Scientist: The target is a histone deacetylase from Terrihalobacillus insolitus, possibly just one domain of it: MTEDQTEYVWYASYGSNLCEERFLCYILGGRPPGSAESEVGARDKTLPRDSQPVKFKFPLYFTGYSSRWGGGGAVIGLTEPESEETLGRMFLITKEQFVDVVRQENGIDDFEIDFEKVIKNKSFVMQESFYGNIVYTGDCEGYPIFTFTSYRDMKDNEISIPSESYLKMLIRGYQETFDLTNKEIAEYLIIKPGVQGHYTKDRLMNLISD

The starting design is a 69-residue minibinder: MIKVTLEKFDGKYYLMYIDSENGTVLGAVKDKEGKIAKFKSLEDMKKRAPKLFKENDLDQDDLEELKKL

Co-folded model of the target and the binder:
């Protein structure tokens, strides 16, 4: 009980890692479909013990620039209330695996996480890097739930347009995780900052229809 | 020694490299493009595994064990 629960955590994704094929590249290594880069994977190559859908009350938006995908990356705002839930998927993995996912996401080989500090404060900026803010959102089945987002507040980040290849990964993730139609997925995405005003519902539906 | 075994996650199958002495998972079998090999069923795995074993120069004894599943 105690050893198993202190070593395992839920990693909750709200972006491309909802897509299992994409996420497993961070564990096993490999090149995600549509990515310009290959991932080295985690030190521990053990497959996740479980996965399940999760929803967040933090708004999803797009900012910055991802060399992997060629556009804005998905982040959540921690200080902005949201009346609509952000769709996610969480994976039961070890603390070491979670750190390795964060290292790869930030491109920082020696990124470290003080999990107790994150739980105490609900979030803590471990590094001033794109995904350097580690967030604790609660517990499920006796394991803490962690995610990561921008070191900057939503108000301080400029909105960026996500690439079509990145959106394809998100859409695949939503299809895999939730029983949603392409229309429902397009309706979800079309209102998000970065997508709104730059894509149409028809364009979004056509990214995934073939 | 390194063995190739079958593992299941989220309704899909993967071929994994395992250190047979201590059970340590060393990684997953990939295709020639470097993509993680994923199978929808045991039947799919048995159909595609021979080519993957040849491409990765893997132990035929492990392939014969997989065919028994």
């Amino acid at each position: 009980m105690t050893e198993d629960q202190t070593e395992y955590v839920w990693y909750a994704s709200y972006g491309s890692n909802l897509c299992e094929e994409r996420f497993l590249c961070y564990i096993l290594g490999g090149r995600p479909p549509g990515s310009a880069e290959s991932e080295v994977g985690a030190r521990d190559k053990t497959l996740p013990r479980d996965s399940q859908p999760v929803k967040f009350k933090f708004p999803l938006y797009f900012t910055g620039y991802s060399s992997r995908w060629g556009g804005g990356g998905a982040v959540i705002g921690l200080t902005e209330p949201e009346s609509e839930e952000t769709l996610g998927r969480m994976f039961l993995i070890t603390k070491e695996q979670f750190v390795d996912v964060v290292r790869q996401e930030n491109g920082i080989d020696d990124f470290e996480i003080d999990f107790e500090k994150v739980i105490k404060n609900k979030s803590f900026v471990m590094q001033e890097s794109f995904y350097g803010n580690i967030v604790y959102t609660g517990d499920c089945e006796g394991y803490p739930i962690f995610t990561f987002t921008s070191y900057r507040d939503m108000k301080d980040n400029e909105i960026s347009i996500p690439s079509e290849s990145y959106l394809k990964m998100l859409i695949r993730g939503y299809q895999e995780t939730f029983d949603l139609t392409n229309k429902e997925i397009a309706e979800y995405l079309i209102i998000k900052p970065g997508v709104q005003g730059h894509y149409t519902k028809d364009r979004l539906m056509n990214l995934i229809s073939d | 020694m390194i063995k190739v075994t079958l593992e299941k996650f989220d309704g899909k199958y993967y071929l994994m490299y395992i250190d047979s002495e201590n059970g340590t998972v060393l990684g997953a079998v990939k295709d020639k493009e470097g993509k993680i090999a994923k199978f929808k069923s045991l039947e799919d795995m048995k159909k595609r595994a021979p080519k993957l074993f040849k491409e990765n120069d893997l132990d035929q004894d492990d392939l014969e064990e997989l065919k028994k599943l």

Where does it sit on the target?

Colleague: On a patch where the target's hydrophobic Leu24, Leu28, Leu47 and Phe91 lie among charged residues and loops. Binder Phe9, on strand 1, rests against target Glu20, Leu47, Pro48, Asp50, Ser51 and Phe91. On strand 2, binder Tyr14 hydrogen-bonds to target Glu20 and meets Leu24 and Leu47, the latter also touched by binder Met16.

From the binder's loops, Val25 contacts target Lys45 and Thr46, and Ile36 contacts target Leu24 and Leu28. Binder Lys35 forms a salt bridge with target Glu21, and binder Asp10 forms one with target Arg89 while lying near the like-charged Glu20.

All structures and outcomes here are a model's predictions, unverified by measurement. Each trial edits the best design so far, the template, and is compared with it.

Scientist: Is p.Phe9Ile with p.Ala28Val and p.Ile36Val an upgrade?

Colleague: No, a large predicted downgrade, so the template stays. The model cannot place this variant reliably. The edits remove the binder's widely contacting ring at 9, shorten residue 36 beside two target leucines, and enlarge residue 28 on strand 3, which only grazes target Leu28 in the template. Any of them could spoil the fit.

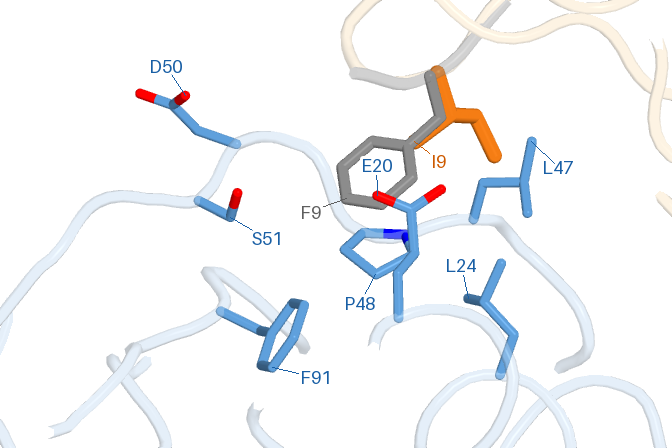
The p.Phe9Ile edit laid onto the template's pose, with the old side chain gray, the new one orange, and target residues including Glu20, Leu47 and Phe91 blue. Each close-up shows one of several predicted models, with close polar atoms joined by dashes; the description keeps to bonds found in a majority of the models.

Scientist: Does p.Glu7Asp with p.Lys30Glu weaken the interaction between the binder and the target?

Colleague: No, the predicted interaction tightens greatly, and this becomes the template. On binder strand 1, the shorter Asp7 settles against target Leu47, which the glutamate only brushes. Binder loop residue 30 gives up faint contact with target Leu28, Gly29 and Gly30, while binder Phe9 gains target Leu24. Closer seating on the leucines may explain the gain, but neither edit is tested alone.

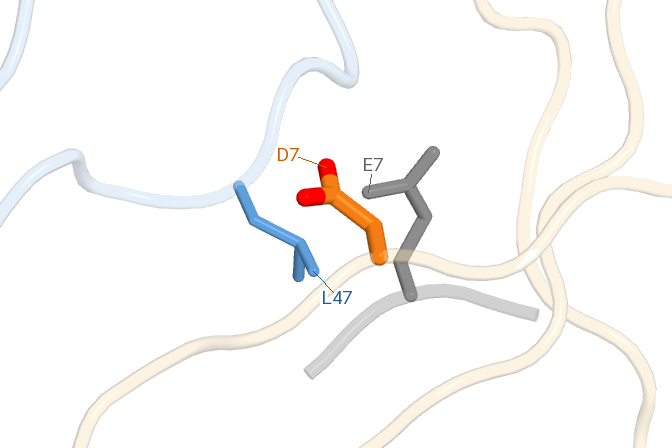
The p.Glu7Asp edit beside target Leu47.

Scientist: Could you give me your verdict on p.Tyr14Asn with p.Leu26Tyr: a help, a hindrance, or neither for binding?

Colleague: A major predicted hindrance, and both are dropped. No dependable binding position emerges. Asparagine is probably too short to reproduce binder Tyr14's bond to target Glu20 or its cover of the leucines. However, binder residue 26, on strand 3 and just within reach of target Lys45, also grows and may share the blame.

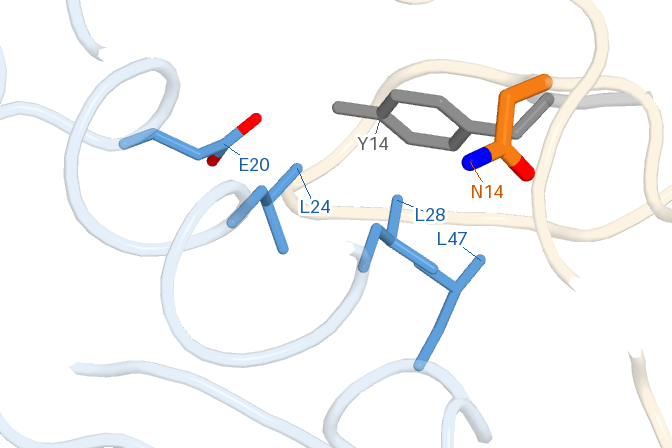
The p.Tyr14Asn edit laid onto the template's pose, with target Glu20, Leu24, Leu28 and Leu47.

Scientist: Verdict on p.Phe9Trp?

Colleague: Severely detrimental in the prediction, so Phe9 stays. The variant has no convincing placement. Binder Phe9 is surrounded by target residues, including Leu24, Leu47, Pro48 and Phe91, and I infer that this space suits a single ring better than tryptophan's larger double ring.

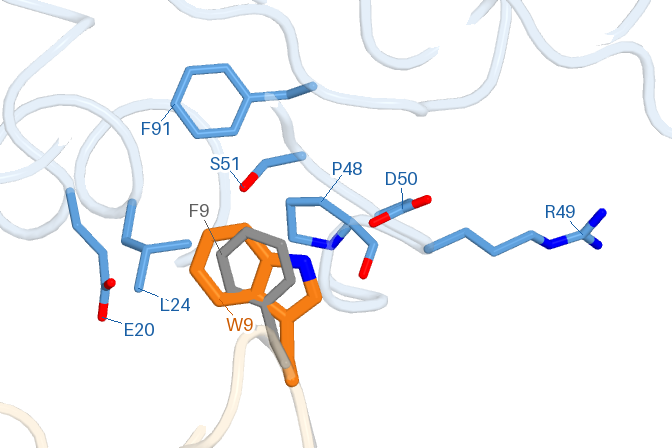
The p.Phe9Trp edit among target residues including Glu20, Leu24, Pro48 and Phe91.

Scientist: Is p.Glu65Ala an upgrade?

Colleague: No, more of a predicted sidegrade, and the template is unchanged. Neither side chain at this position on binder helix 2 keeps a contact with the target, which probably explains why removing the charge matters little.

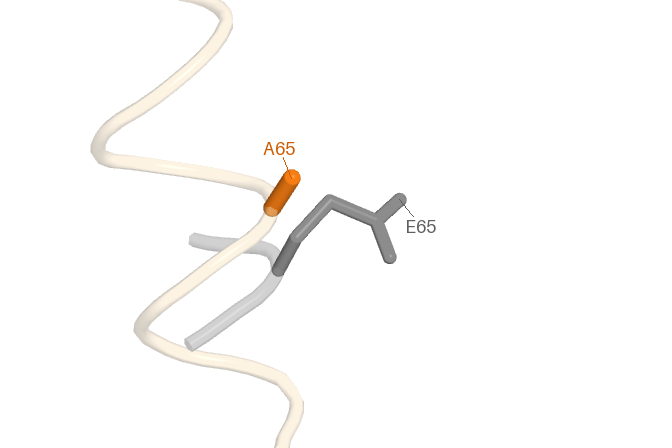
The p.Glu65Ala edit, with no target residue near enough to draw.

Scientist: Does p.Asp7Glu with p.Tyr14Ala weaken the interaction?

Colleague: Yes, it sharply weakens the modelled interaction, and neither is kept. The binder's position becomes uncertain. Alanine has neither the hydroxyl that reaches target Glu20 nor the ring that covers target Leu24 and Leu47. That makes it a plausible culprit, though binder Asp7, against target Leu47, changes too.

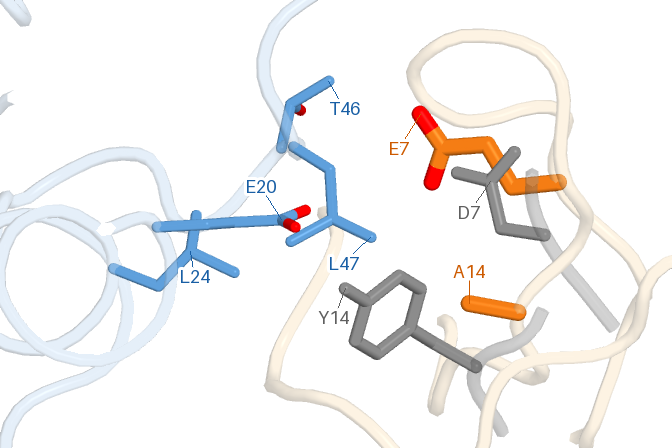
The p.Tyr14Ala and p.Asp7Glu edits with target Glu20, Leu24, Thr46 and Leu47.

Scientist: Is p.Phe9Leu with p.Leu26Ile a help, a hindrance, or neither?

Colleague: A hindrance, as computed, so the template stands. Binder Leu9 still meets target Glu20, Pro48 and Asp50, but loses Leu24, Leu47, Ser51 and Phe91. Binder residue 26 skims target Lys45 as before, and binder Asp10 gains a hydrogen bond to target Ser51. That bond apparently cannot replace the ring's hydrophobic reach, although the trial doesn't separate the two edits.

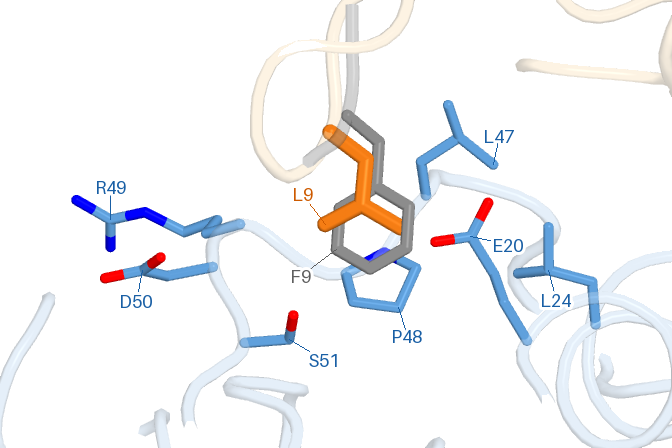
The p.Phe9Leu edit among target residues including Glu20, Leu47, Pro48 and Asp50.

Scientist: Verdict on p.Lys35Phe?

Colleague: Beneficial in the model, and it joins the template. This binder loop residue trades its salt bridge with target Glu21 for light touches on target Glu21, Arg31, Pro32 and Pro33. Such faint contacts explain little. Possibly an exposed salt bridge is worth little in water, while a ring suits the surfaces of proline and arginine.

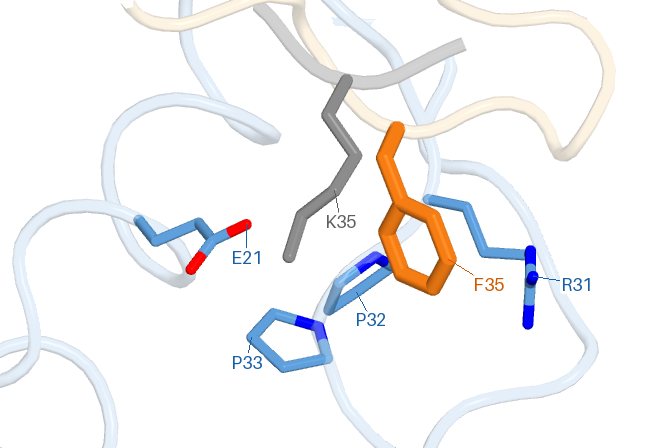
The p.Lys35Phe edit with target Glu21, Arg31, Pro32 and Pro33.

Scientist: Is p.Asp7Val an upgrade?

Colleague: No, a steep predicted downgrade, and it is discarded. Valine lies against target Leu47 as aspartate does, and binder Met16 even gains contact with target Leu28. The contacts don't account for the loss, but evidently a hydrophobic neighbour doesn't guarantee that a hydrophobic edit helps.

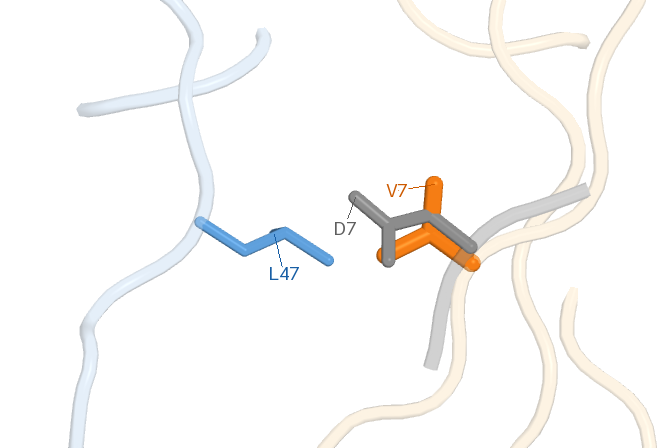
The p.Asp7Val edit beside target Leu47.

Scientist: Do p.Glu30Lys, p.Lys51Glu and p.Asp57Gly together weaken the interaction?

Colleague: No, it is predicted to tighten, and all three enter the template. Where binder Glu30 only grazes target Gly30, the restored lysine hydrogen-bonds to the backbone of target Leu28 and lies along Gly29 and Gly30. Its amine can donate a bond to a backbone carbonyl, which a carboxylate cannot. Binder residues 51, in helix 1, and 57, in a loop, make no lasting target contact before or after, but could contribute indirectly.

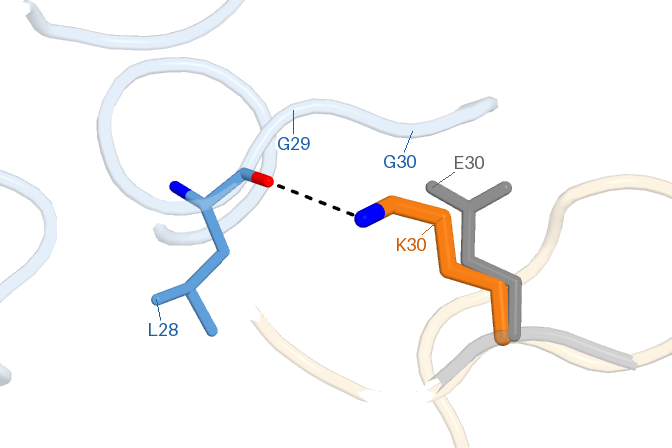
The p.Glu30Lys edit with target Leu28, Gly29 and Gly30.

Scientist: What about p.Asp10Val, p.Gly34Pro and p.Phe35Gln: a help, a hindrance, or neither?

Colleague: A large expected hindrance, and none is kept. The model finds no trustworthy arrangement, and each loop edit offers a possible reason. Valine cannot keep binder Asp10's salt bridge to target Arg89. In the template, binder Gly34 shares a backbone hydrogen bond with target Arg31, which proline, rigid and lacking an amide hydrogen, could disrupt. Glutamine removes binder Phe35's ring, which by now rests on target Arg31 and Pro32.

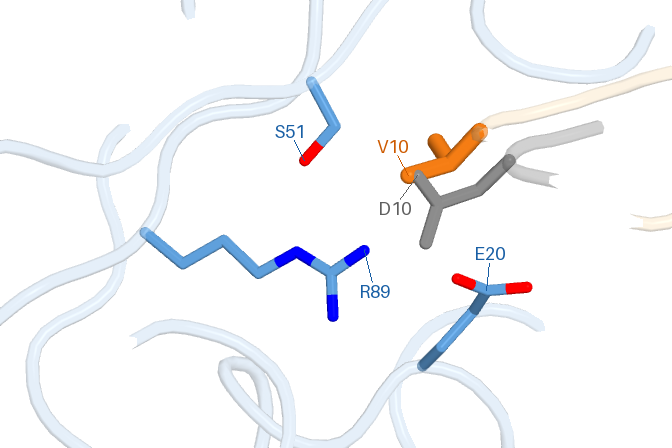
The p.Asp10Val edit with target Glu20, Ser51 and Arg89.

Scientist: Verdict on p.Tyr14Leu, p.Ala28Leu and p.Lys30Arg?

Colleague: Strongly detrimental by prediction, so the template holds. The docking is unresolved, as is the blame. Leucine at binder position 14 is hydrophobic but has no hydroxyl for target Glu20. Binder Ala28 already sits against target Leu28, so extra bulk may crowd it, and arginine may alter binder residue 30's fit along the target's glycines.

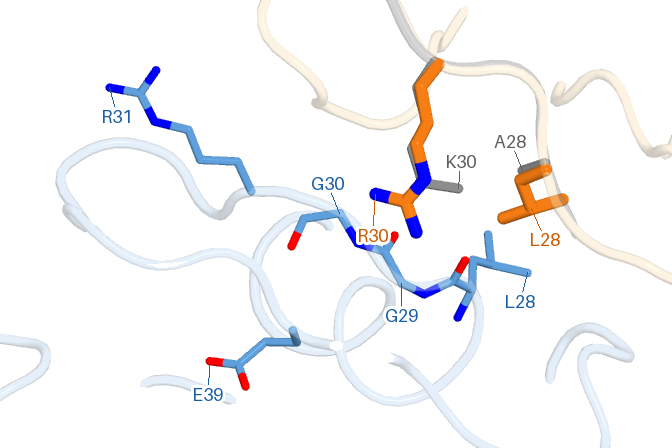
The p.Lys30Arg and p.Ala28Leu edits laid onto the template's pose, with target residues including Leu28, Gly29, Gly30 and Arg31.

Scientist: Is p.Asp7Glu with p.Lys38Val and p.Glu51Lys an upgrade?

Colleague: Yes, a predicted upgrade, and it becomes the template. The contacts don't show why. Binder residue 7 eases back to a faint touch on target Leu47, binder loop residue 38 loses a salt bridge to target Glu21, and binder residue 51 remains out of steady contact. Once again, though, a design improves while giving up a lysine's bridge to that glutamate.

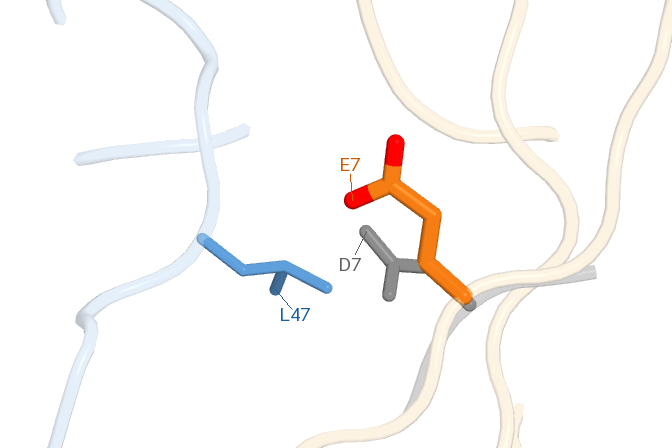
The p.Asp7Glu edit beside target Leu47.

Scientist: Do p.Tyr14Asn, p.Ala28Ser and p.Phe35Leu weaken the interaction?

Colleague: Yes, greatly, according to the model, and the template stays. No reliable complex is predicted. The edits take one binder ring away from target Glu20, Leu24 and Leu47, take another from target Arg31 and Pro32, and put a polar serine where alanine meets target Leu28. Lost hydrophobic packing is a likely cause, but it can't be assigned to one edit.

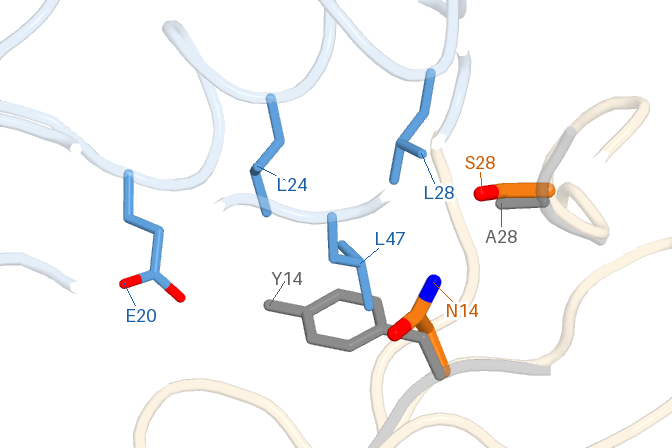
The p.Tyr14Asn and p.Ala28Ser edits laid onto the template's pose, with target Glu20, Leu24, Leu28 and Leu47.

Scientist: Your verdict on p.Lys30Arg with p.Phe35Tyr: a help, a hindrance, or neither?

Colleague: A predicted hindrance, so neither is carried forward. Binder Arg30 hydrogen-bonds to the backbone of target Leu28 and Gly29, and binder Tyr35 to target Arg31, but both lose their predecessors' packing. Also gone are binder Gly34's backbone bond to target Arg31, binder Asp10's packing against target Glu20, and binder Ile36's against target Cys25. The new hydrogen bonds seem to come at the cost of a close fit.

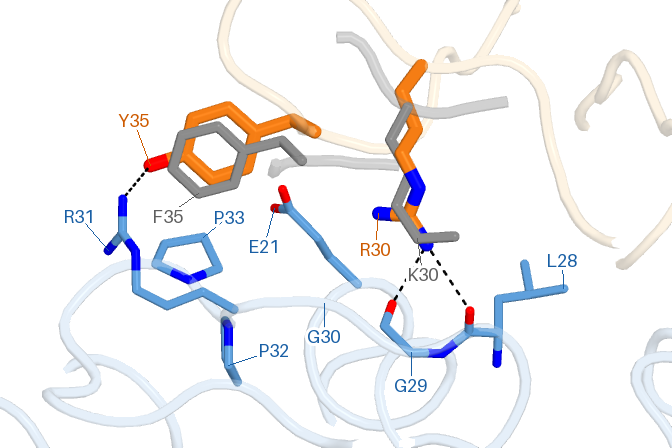
The p.Lys30Arg and p.Phe35Tyr edits with target Glu21 and Leu28 through Pro33.

Scientist: Which design is best overall?

Colleague: The current template, predicted to be far better than the start, with a confidently modelled interface: MIKVTLEKFDGKYYLMYIDSENGTVLGAVKDKEGFIAVFKSLEDMKKRAPKLFKENGLDQDDLEELKKL

Its net edits are p.Lys35Phe, p.Lys38Val and p.Asp57Gly. Binder positions 7, 30 and 51 return to their starting residues. Both edits behind the large early gain are therefore undone, which suggests that their value depends on the surrounding sequence.

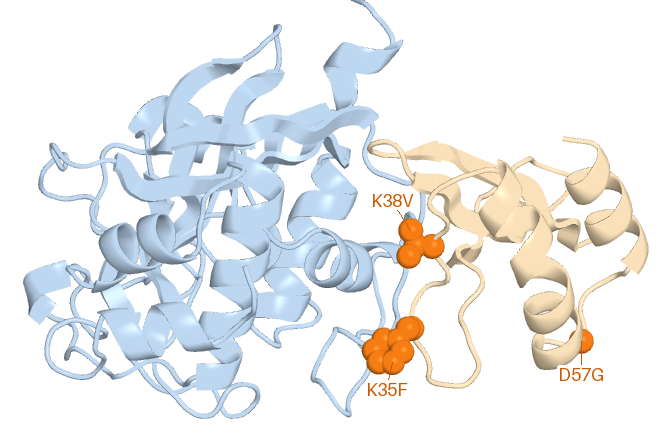
The whole final complex, with the target pale blue, the binder pale orange, and side chains that differ from the start as orange spheres.

Scientist: So what does this target want from a binder?

Colleague: The predictions favor phenylalanine at binder position 9, reaching target Leu47, Pro48 and Phe91, and tyrosine at 14, covering target Leu24 and Leu47 while bonding to Glu20. Every variant replacing either fares worse, though only p.Phe9Trp is tested alone. Around them, the best design keeps hydrophobic binder Met16, Val25 and Ile36, a small Ala28, and salt bridges from binder Asp10 to target Arg89 and binder Lys12 to target Glu20.

Along the target's stretch from Leu28 to Pro32, they favor binder Lys30 for a bond to the backbone, Gly34 for backbone pairing, and Phe35 for packing. A salt bridge to target Glu21 appears dispensable. They disfavor valine at binder position 7, a larger ring at 9, combinations that strip the ring from 9 or 14, and trading close packing at 30 and 35 for extra hydrogen bonds.